# A nanobody against a TfoX N-terminal domain-containing protein

Target, a TfoX N-terminal domain-containing protein from Pseudolysinimonas: MTDAMSEFDKVVETLGPEVERRKMMGSPILMRDGKMVACLNGDLLAVKLGRNRPEHAEALKVPGAATWSPQPSRRGFTDWVGMPLAASGVWLDWVRTAIDLADEAALTAASKPAKPRTGKPGGGGGGGGI

Starting nanobody, numbered sequentially along the chain: QVQLVESGGSLVQPGGSLRLSCAASGRTDDVYAYGWFRQAPGKEREFVAAIRVNIGLTNYADSAKGRFTLSRDNTKNTVYLQMNSLKPDDTAVYYCAAAYGSLYRGREKNVDYWGQGTQVTVSS

A model of the two together, with the target as the first chain:
């Protein structure tokens, strides 16, 4: 297969059991504990990084990268960054980043049922940069 | 095999600065991330900071943010931890770590190689 699927297959092989490969509406996707973390859409690998995360901003510096959405009407405010085939040399790194962020979100959701509203001034803003 | 040798640990006064170095050697081409962990007396080893080799993205434990800076010199295969505004609570043995996978959020189980540690003591 020319290039995009081959490069995607290399990423999947390297990650091994860290992800589960599935298919959604004809596109290969990668799942981490029930959450989608990556999607190969044509020659574009989209990774879920969270739209307010420093990782998202850093990913947009990859040549040819842009925000991405399965719904084109939401392209400007999406958790996702799409990376072209020409950038496949960093695809593995960014899928691993998406996995890390998914794992962090799952741990945060599981640690407490609800967060106190009154005892944490500025708690929602827990230090901007990572 | 990867070997990690830390240096730069010292006694320093509160408010002082210190720069730790970690020289990596051996089969380092496959290393995905380097990081620093620390272990204070009587406490479990905790994450301080990590850098991903290929893209240079860094992340820090909350206790290090704003005071510590992790950087890497590709030409010397060396990772540095610049520590500023040091406090007595920063007293610990600092360990360099290398991993083939992610060190994001400091999972010790993901560390593949450890250094022997360098002692940092912050005391008046």
């Amino acid at each position: 297969m020319t290039d995009a699927m081959s490069e995607f297959d290399k990423v999947v092989e390297t990650l091994g059991p860290e992800v589960e490969r599935r298919k959604m509406m004809g596109s290969p996707i990668l799942m981490r504990d029930g959450k989608m973390v990556a999607c190969l859409n044509g020659d574009l690998l989209a990774v879920k990084l969270g739209r307010n995360r420093p990782e998202h901003a850093e990913a947009l510096k990859v040549p040819g990268a842009a925000t991405w959405s399965p719904q084109p009407s939401r392209r400007g405010f999406t958790d996702w960054v799409g990376m072209p085939l020409a950038a496949s040399g960093v695809w593995l790194d960014w899928v691993r980043t998406a996995i890390d962020l998914a794992d962090e979100a799952a741990l945060t959701a599981a640690s407490k049922p609800a967060k106190p509203r009154t005892g944490k001034p500025g708690g929602g803003g827990g230090g901007g940069g990572i | 095999q990867v070997q990690l040798v830390e240096s730069g640990g010292s006694l320093v006064q509160p408010g002082g600065s210190l720069r730790l170095s970690c020289a990596a050697s051996g089969r380092t081409d496959d290393v995905y991330a380097y990081g620093w962990f620390r272990q204070a007396p009587g406490k479990e080893r905790e994450f301080v900071a990590a850098i991903r080799v290929n893209i240079g993205l860094t992340n820090y434990a909350d206790s290090a943010k704003g005071r510590f800076t992790l950087s890497r010199d590709n030409t010397k295969n060396t990772v540095y931890l610049q520590m500023n505004s040091l406090k007595p609570d920063d007293t610990a043995v600092y360990y360099c770590a290398a991993a083939y996978g992610s060190l994001y959020r400091g999972r010790e189980k993901n560390v593949d190689y450890w250094g022997q540690g360098t002692q940092v003591t912050v005391s008046s």

All structures and binding outcomes here were predicted in silico, and none was measured.

## Thr58→Ile, Tyr104→Arg and Arg105→Tyr

The first mutant combined Thr58→Ile in the binder's CDR2 with Tyr104→Arg and Arg105→Tyr in CDR3, and it ranked far lower than the starting design. Thr58 had only grazed the target's Ile130, but the other two residues were well engaged. Tyr104 had hydrogen-bonded to the target's Arg53 and Glu104 and lay against its Asp100, Leu101 and Glu104, while Arg105 had formed a salt bridge with that same glutamate.

The mutant could not be placed on the target with confidence. Exchanging the aromatic and basic side chains may have disturbed both sets of contacts, although no single change could be blamed. The starting design remained the incumbent.

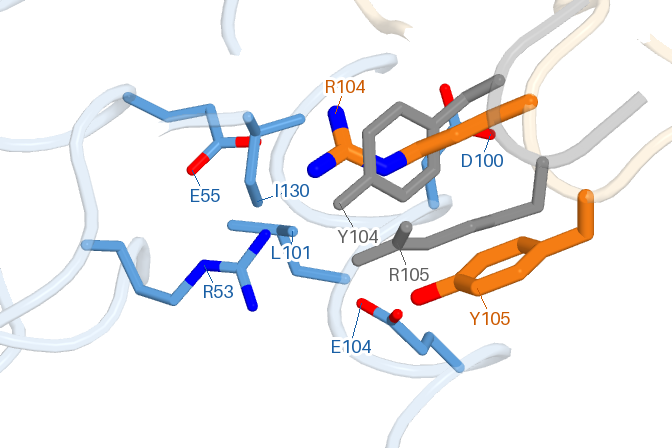
Tyr104→Arg and Arg105→Tyr laid onto the earlier pose near the target's Arg53, Asp100 and Glu104, with old side chains in gray, new ones in orange and target residues in blue. Throughout, dashed lines are the polar contacts of just the one model drawn; the text follows the consensus of the predictions, so the two can differ.

## Tyr104→Arg

Made alone, Tyr104→Arg was predicted to be damaging, though less so than the triple change. No reliable pose emerged. Arginine might seem suited to the target's Asp100 and Glu104, but it lacks the ring that had rested on the target's Leu101, and it could bring a positive charge close to the target's Arg53. Either might have contributed, and the change was not kept.

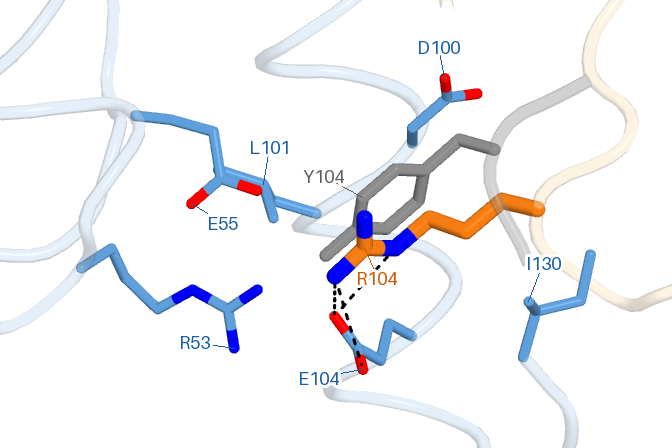
Tyr104→Arg with the target's Arg53, Glu55, Asp100, Leu101 and Glu104.

## Leu57→Lys

With Leu57→Lys in CDR2, the modelled interface deteriorated sharply. The leucine had nestled against the target's Glu55, Glu58 and Trp94, whereas the lysine mutant had no dependable placement.

Two nearby glutamates can make a site look suitable for a cation. Yet glutamate also has a short hydrocarbon stem, and together with a tryptophan such stems can offer a nonpolar surface. A branched leucine probably covered that surface better than a flexible, charged lysine could. Leu57 stayed.

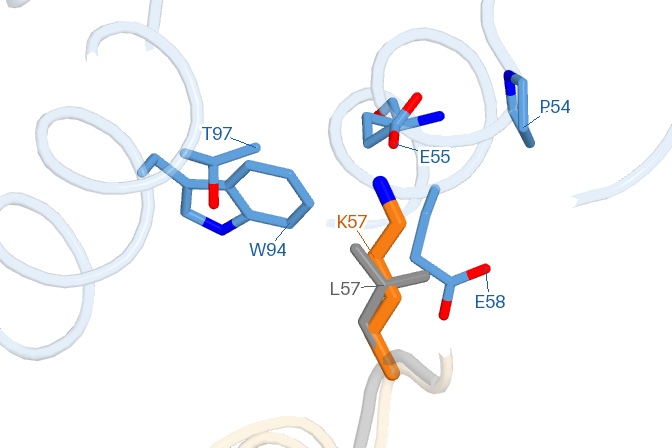
Leu57→Lys laid onto the earlier pose beside the target's Glu55, Glu58 and Trp94.

## Tyr104→Phe

The Tyr104→Phe mutant ranked lower than the incumbent and was set aside. Phenylalanine keeps the aromatic ring but lacks the hydroxyl, the only part of the tyrosine side chain able to hydrogen-bond with the target's Arg53 and Glu104. Its pose was uncertain, so whether the ring still reached the target's Leu101 could not be judged. The result suggested that a ring alone was insufficient among so many charged neighbours.

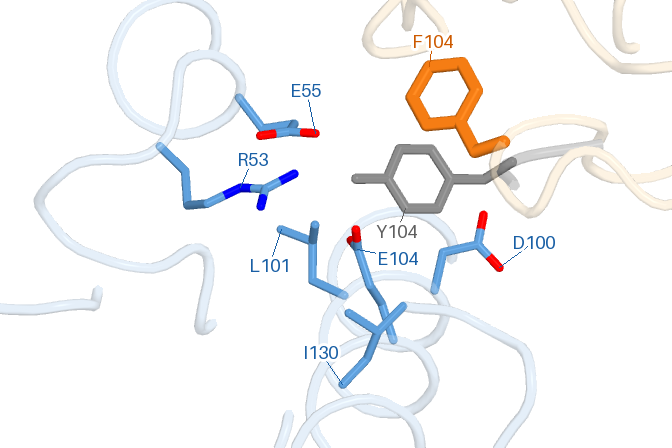
Tyr104→Phe amid the target's Arg53, Asp100, Leu101 and Glu104.

## Ser102→Asn

Ser102→Asn, in CDR3, was predicted to be severely damaging. The serine had made a hydrogen bond to the target's Asp100, and without it the complex could not be modelled convincingly. Asparagine can also donate a hydrogen bond, but its amide is bulkier and reaches farther than a serine hydroxyl. The site therefore seemed to depend on size and geometry as well as polarity, and the incumbent stood.

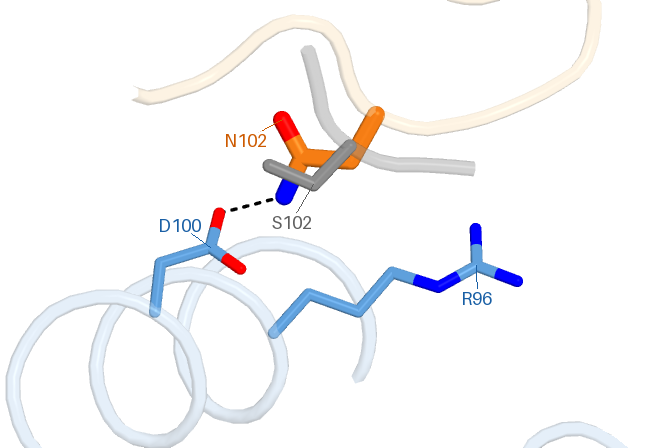
Ser102→Asn next to the target's Arg96 and Asp100.

## Asp112→Ala

The modelled interface improved with Asp112→Ala in CDR3. Neither the aspartate nor the alanine was in steady contact with the target. Instead, the pose shifted and CDR2 gained contacts: Arg52 hydrogen-bonded to the backbone of the target's Asp93, Asn54 did so to the backbone of the target's Gly89, and Ile55 settled against the target's Val90.

The contacts did not reveal how the change produced this shift. Removing a negative charge may have helped the approach to an acidic surface, or it may have altered how CDR3 was held. This mutant became the incumbent.

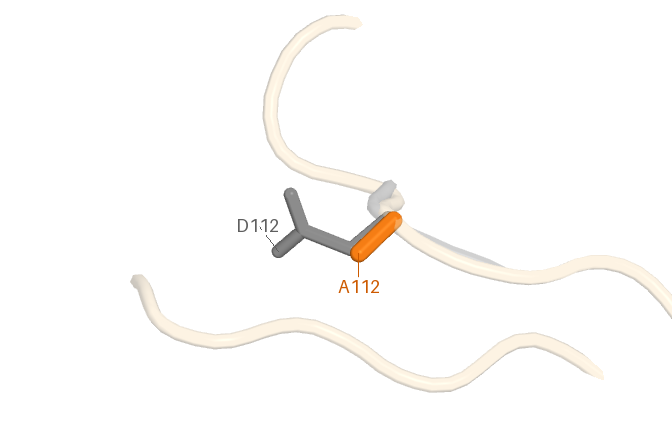
Asp112→Ala with the old binder laid onto the new pose and no target residue close enough to be drawn.

## Gly101→Gln, Ser102→Asn and Arg107→Lys

Three CDR3 changes, Gly101→Gln, Ser102→Asn and Arg107→Lys, together ranked far below the new incumbent. Gly101 had made no persistent contact, and Ser102 had bonded to the target's Asp100. Arg107 had formed salt bridges with the target's Asp100 and Asp103, despite lying near the like charge of the target's Arg32.

The mutant had no trustworthy pose. Lysine preserves the charge but lacks the broad guanidinium group that helps arginine span two carboxylates, and replacing glycine can restrict a loop. However, Ser102→Asn had already been very harmful alone, so the other changes could not be assessed. None was retained.

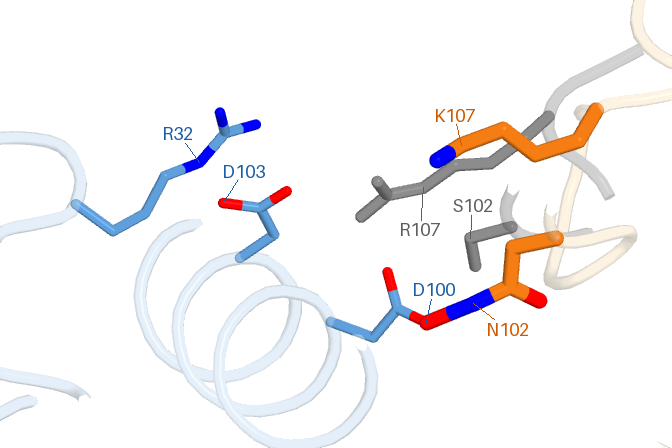
Arg107→Lys and Ser102→Asn with the target's Arg32, Asp100 and Asp103.

## Tyr104→Arg with Ala112 in place

On the Ala112 background, Tyr104→Arg again ranked lower than the incumbent. This time the pose could be interpreted. The arginine formed a salt bridge with the target's Glu104 and still leaned on the target's Asp100, but the tyrosine's contact with the target's Leu101 was gone. The hydrogen bond to the target's Arg53 gave way to a close approach of like charges.

Farther away, the binder's Asn54 lost its bond to the backbone of the target's Gly89. One salt bridge apparently did not repay these losses, and tyrosine was kept.

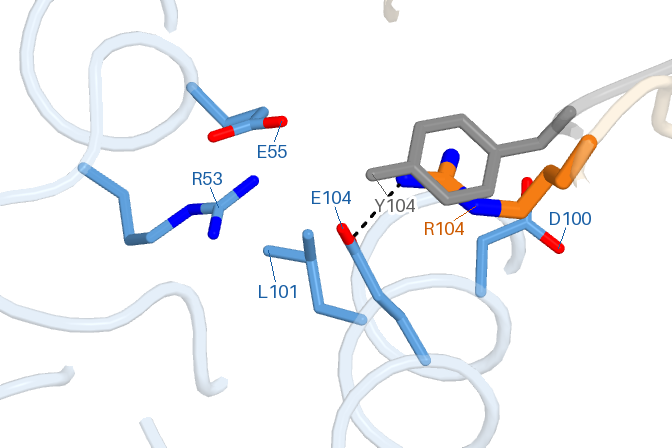
Tyr104→Arg among the target's Arg53, Glu55, Asp100, Leu101 and Glu104.

## Arg52→Asn, Tyr100→Phe and Ser102→Arg

Combining Arg52→Asn in CDR2 with Tyr100→Phe and Ser102→Arg in CDR3 made the modelled interface deteriorate greatly. In the incumbent, Arg52 hydrogen-bonded to the target's Thr97 and the backbone of its Asp93, Tyr100 only brushed the target's Arg96, and Ser102 bonded to the target's Asp100.

No credible pose was found for the mutant, which was discarded. A long arginine at position 102, where even asparagine had fared badly, was a plausible cause, but the three effects could not be separated.

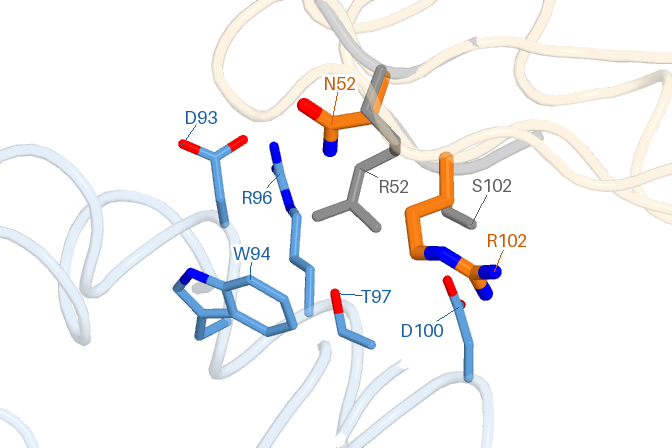
Ser102→Arg and Arg52→Asn laid onto the earlier pose near the target's Asp93, Arg96, Thr97 and Asp100.

## Ser102→Val

The Ser102→Val mutant ranked much lower, and serine was retained. Valine is fairly small, but it branches near the backbone and cannot replace the serine's hydrogen bond to the target's Asp100. The mutant's placement was unresolved. Putting methyl groups against a carboxylate may have been costly, since they would displace water without offering a polar partner in return.

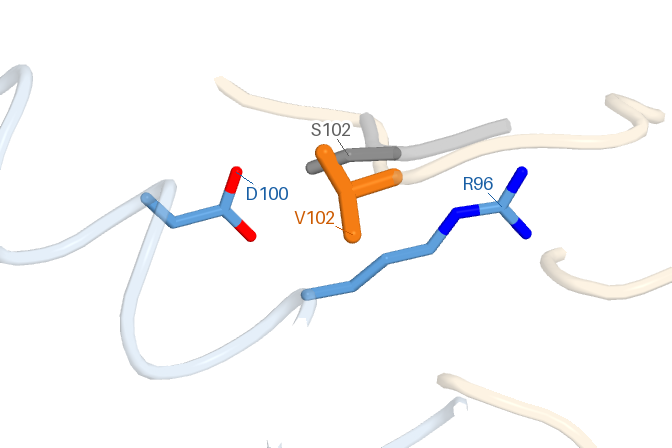
Ser102→Val laid onto the earlier pose by the target's Arg96 and Asp100.

## Tyr104→Asn

Tyr104→Asn was predicted to be highly damaging and was not adopted. It left no well-defined pose. Asparagine is polar, but it was probably too short to reproduce the tyrosine's bonds to the target's Arg53 and Glu104 or its cover of the target's Asp100 and Leu101. Taken with the milder setbacks from phenylalanine and arginine, this suggested that the position needed reach as well as a polar tip.

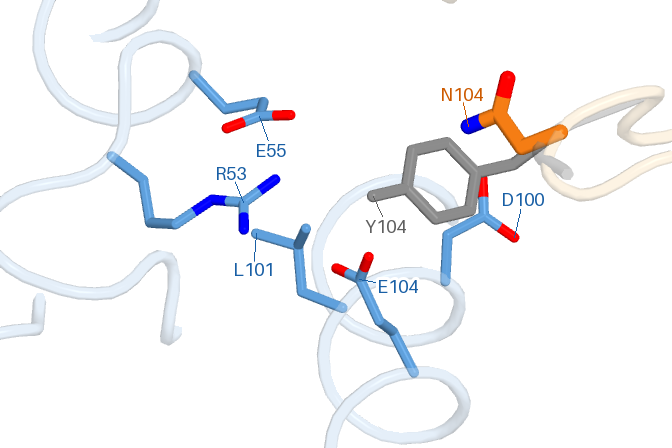
Tyr104→Asn laid onto the earlier pose with the target's Arg53, Asp100, Leu101 and Glu104.

## Arg52→Asn

By itself, Arg52→Asn was predicted to be advantageous. The arginine's hydrogen bonds to the target's Thr97 and the backbone of its Asp93 were replaced by a hydrogen bond from asparagine to Asp93 itself. A short amide may have fitted this stretch of target helix more easily, with less flexibility to lose on binding, although the contacts alone did not establish why it did better.

The result also suggested that this change had not caused the poor showing of the earlier triple mutant containing it. Asn52 joined Ala112 in the incumbent.

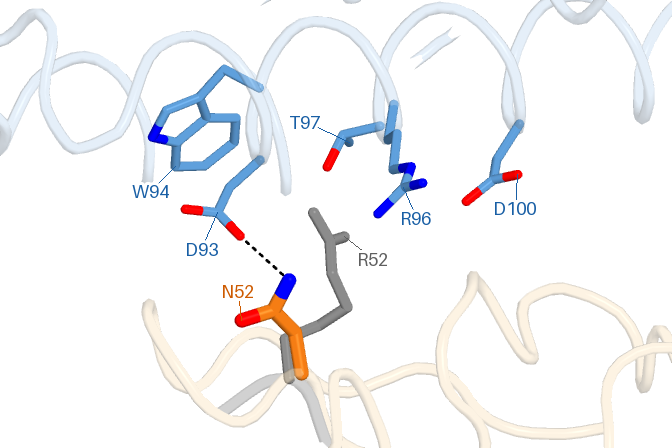
Arg52→Asn facing the target's Asp93, Trp94 and Thr97.

## Tyr32→Ala, Tyr100→Asn and Tyr104→Arg

A mutant with Tyr32→Ala in CDR1 and Tyr100→Asn and Tyr104→Arg in CDR3 ranked higher than the incumbent. The binder's Tyr32 had rested on the target's Asp93 and Arg96, whereas alanine only skimmed Arg96. Asn100, like the tyrosine before it, scarcely met that arginine.

Arg104 gave up the tyrosine's hydrogen bond to the target's Arg53 and its contact with the target's Leu101. It now formed salt bridges with both Glu55 and Glu104 of the target and lay against its Asp100, though still near the like charge of Arg53. The binder's Arg105 no longer packed against the target's Glu104.

The bridge to Glu55 had been absent from the earlier Arg104 pose. Removing two bulky rings, or the presence of Asn52, may have let the arginine reach it, but no mutant isolated the cause of the gain. All three changes were carried forward together.

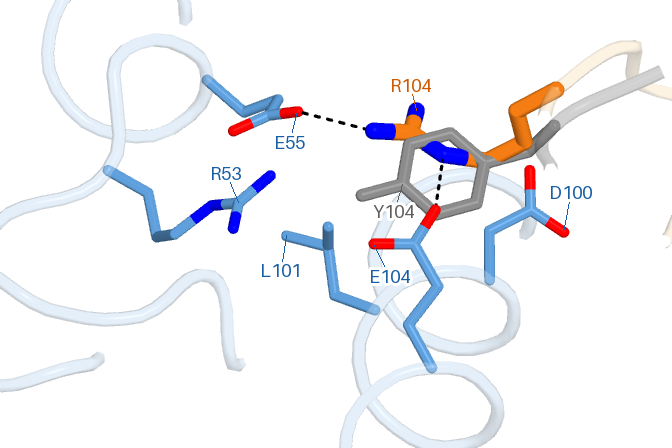
Tyr104→Arg with the target's Arg53, Glu55, Asp100, Leu101 and Glu104 around it.

## Ser102→Leu

The modelled interface deteriorated markedly with Ser102→Leu. Where serine had hydrogen-bonded to the target's Asp100, leucine offered only nonpolar bulk, and the mutant could not be positioned reliably. Crowding and the loss of a polar partner could both have contributed, much as with valine. The incumbent was unchanged.

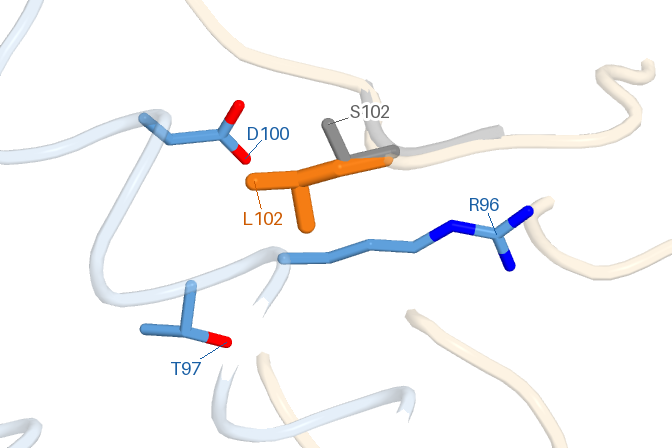
Ser102→Leu laid onto the earlier pose near the target's Arg96, Thr97 and Asp100.

## Ser102→Gly

Ser102→Gly also ranked far lower and was dropped. A pose was obtained, but the glycine hardly touched the target's Asp100 and the hydrogen bond had disappeared. Since glycine has no side chain, crowding could not explain every result at this position. The serine's hydroxyl itself probably mattered, though greater loop flexibility may have added to the loss.

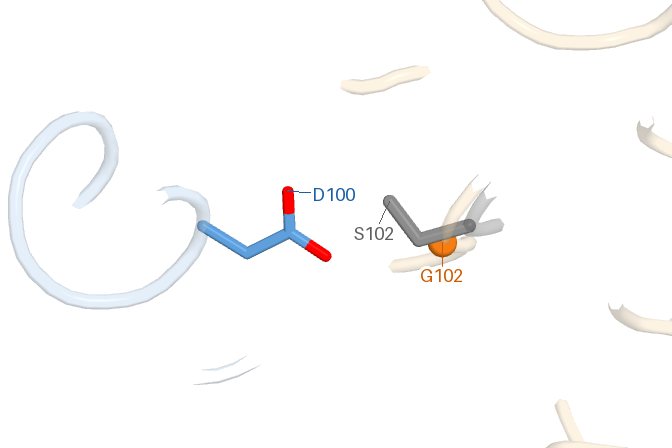
Ser102→Gly opposite the target's Asp100.

## Ile55→Thr

Ile55→Thr in CDR2 was predicted to be strongly damaging. The isoleucine had fitted against the target's Val90, Asp93 and Trp94, and the threonine mutant yielded no convincing pose. Threonine keeps the branched shape but is shorter and carries a hydroxyl, so it probably covered the valine and tryptophan less well. Ile55 was retained.

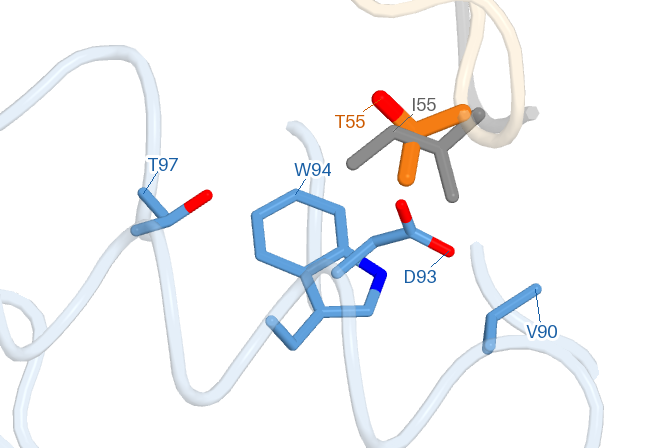
Ile55→Thr laid onto the earlier pose against the target's Val90, Asp93, Trp94 and Thr97.

## The resulting design

The best design carried Tyr32→Ala, Arg52→Asn, Tyr100→Asn, Tyr104→Arg and Asp112→Ala. It ranked far higher than the starting nanobody, and its interface was predicted with confidence.

Final sequence: QVQLVESGGSLVQPGGSLRLSCAASGRTDDVAAYGWFRQAPGKEREFVAAINVNIGLTNYADSAKGRFTLSRDNTKNTVYLQMNSLKPDDTAVYYCAAANGSLRRGREKNVAYWGQGTQVTVSS

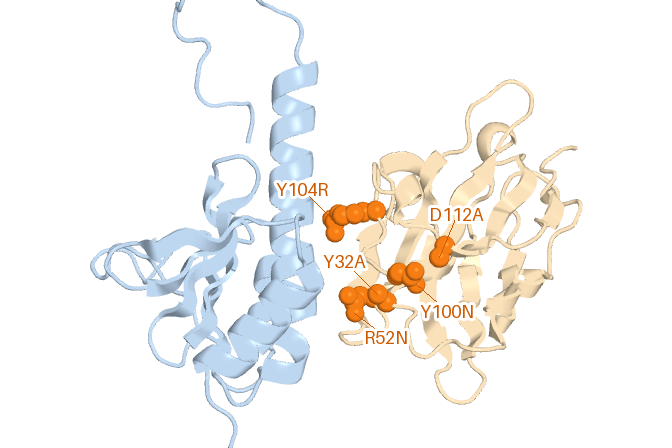
The whole final complex, with the target in pale blue, the binder in pale orange and the side chains that differ from the start as orange spheres.

## What the target asks of a binder

The predictions favored two complementary grips on a largely helical, acidic face. In the binder's CDR2, the branched hydrophobic side chains of Ile55 and Leu57 covered the target's Trp94 and its neighbours, and threonine at 55 or lysine at 57 was strongly disfavored. Beside them, the short amides of Asn52 and Asn54 hydrogen-bonded to the target's Asp93, with Asn54 also reaching the backbone of the target's Gly89.

In the binder's CDR3, the predictions favored the small hydroxyl of Ser102 opposite the target's Asp100 over every replacement tried, whether larger, nonpolar or smaller. Arg107 bridged the target's Asp100 and Asp103, although it was never varied alone. Binder position 104 appeared to need a long side chain with a polar end, and neither phenylalanine nor asparagine served. Tyrosine was preferred in single comparisons, while arginine advanced only alongside Ala32 and Asn100, in a pose where it reached both Glu55 and Glu104 of the target.

Away from the contacts, alanine was favored over aspartate at binder position 112. The predictions gave no support to adding positive charge merely because the target surface was acidic, especially at the cost of Leu57's packing or Ser102's hydrogen bond.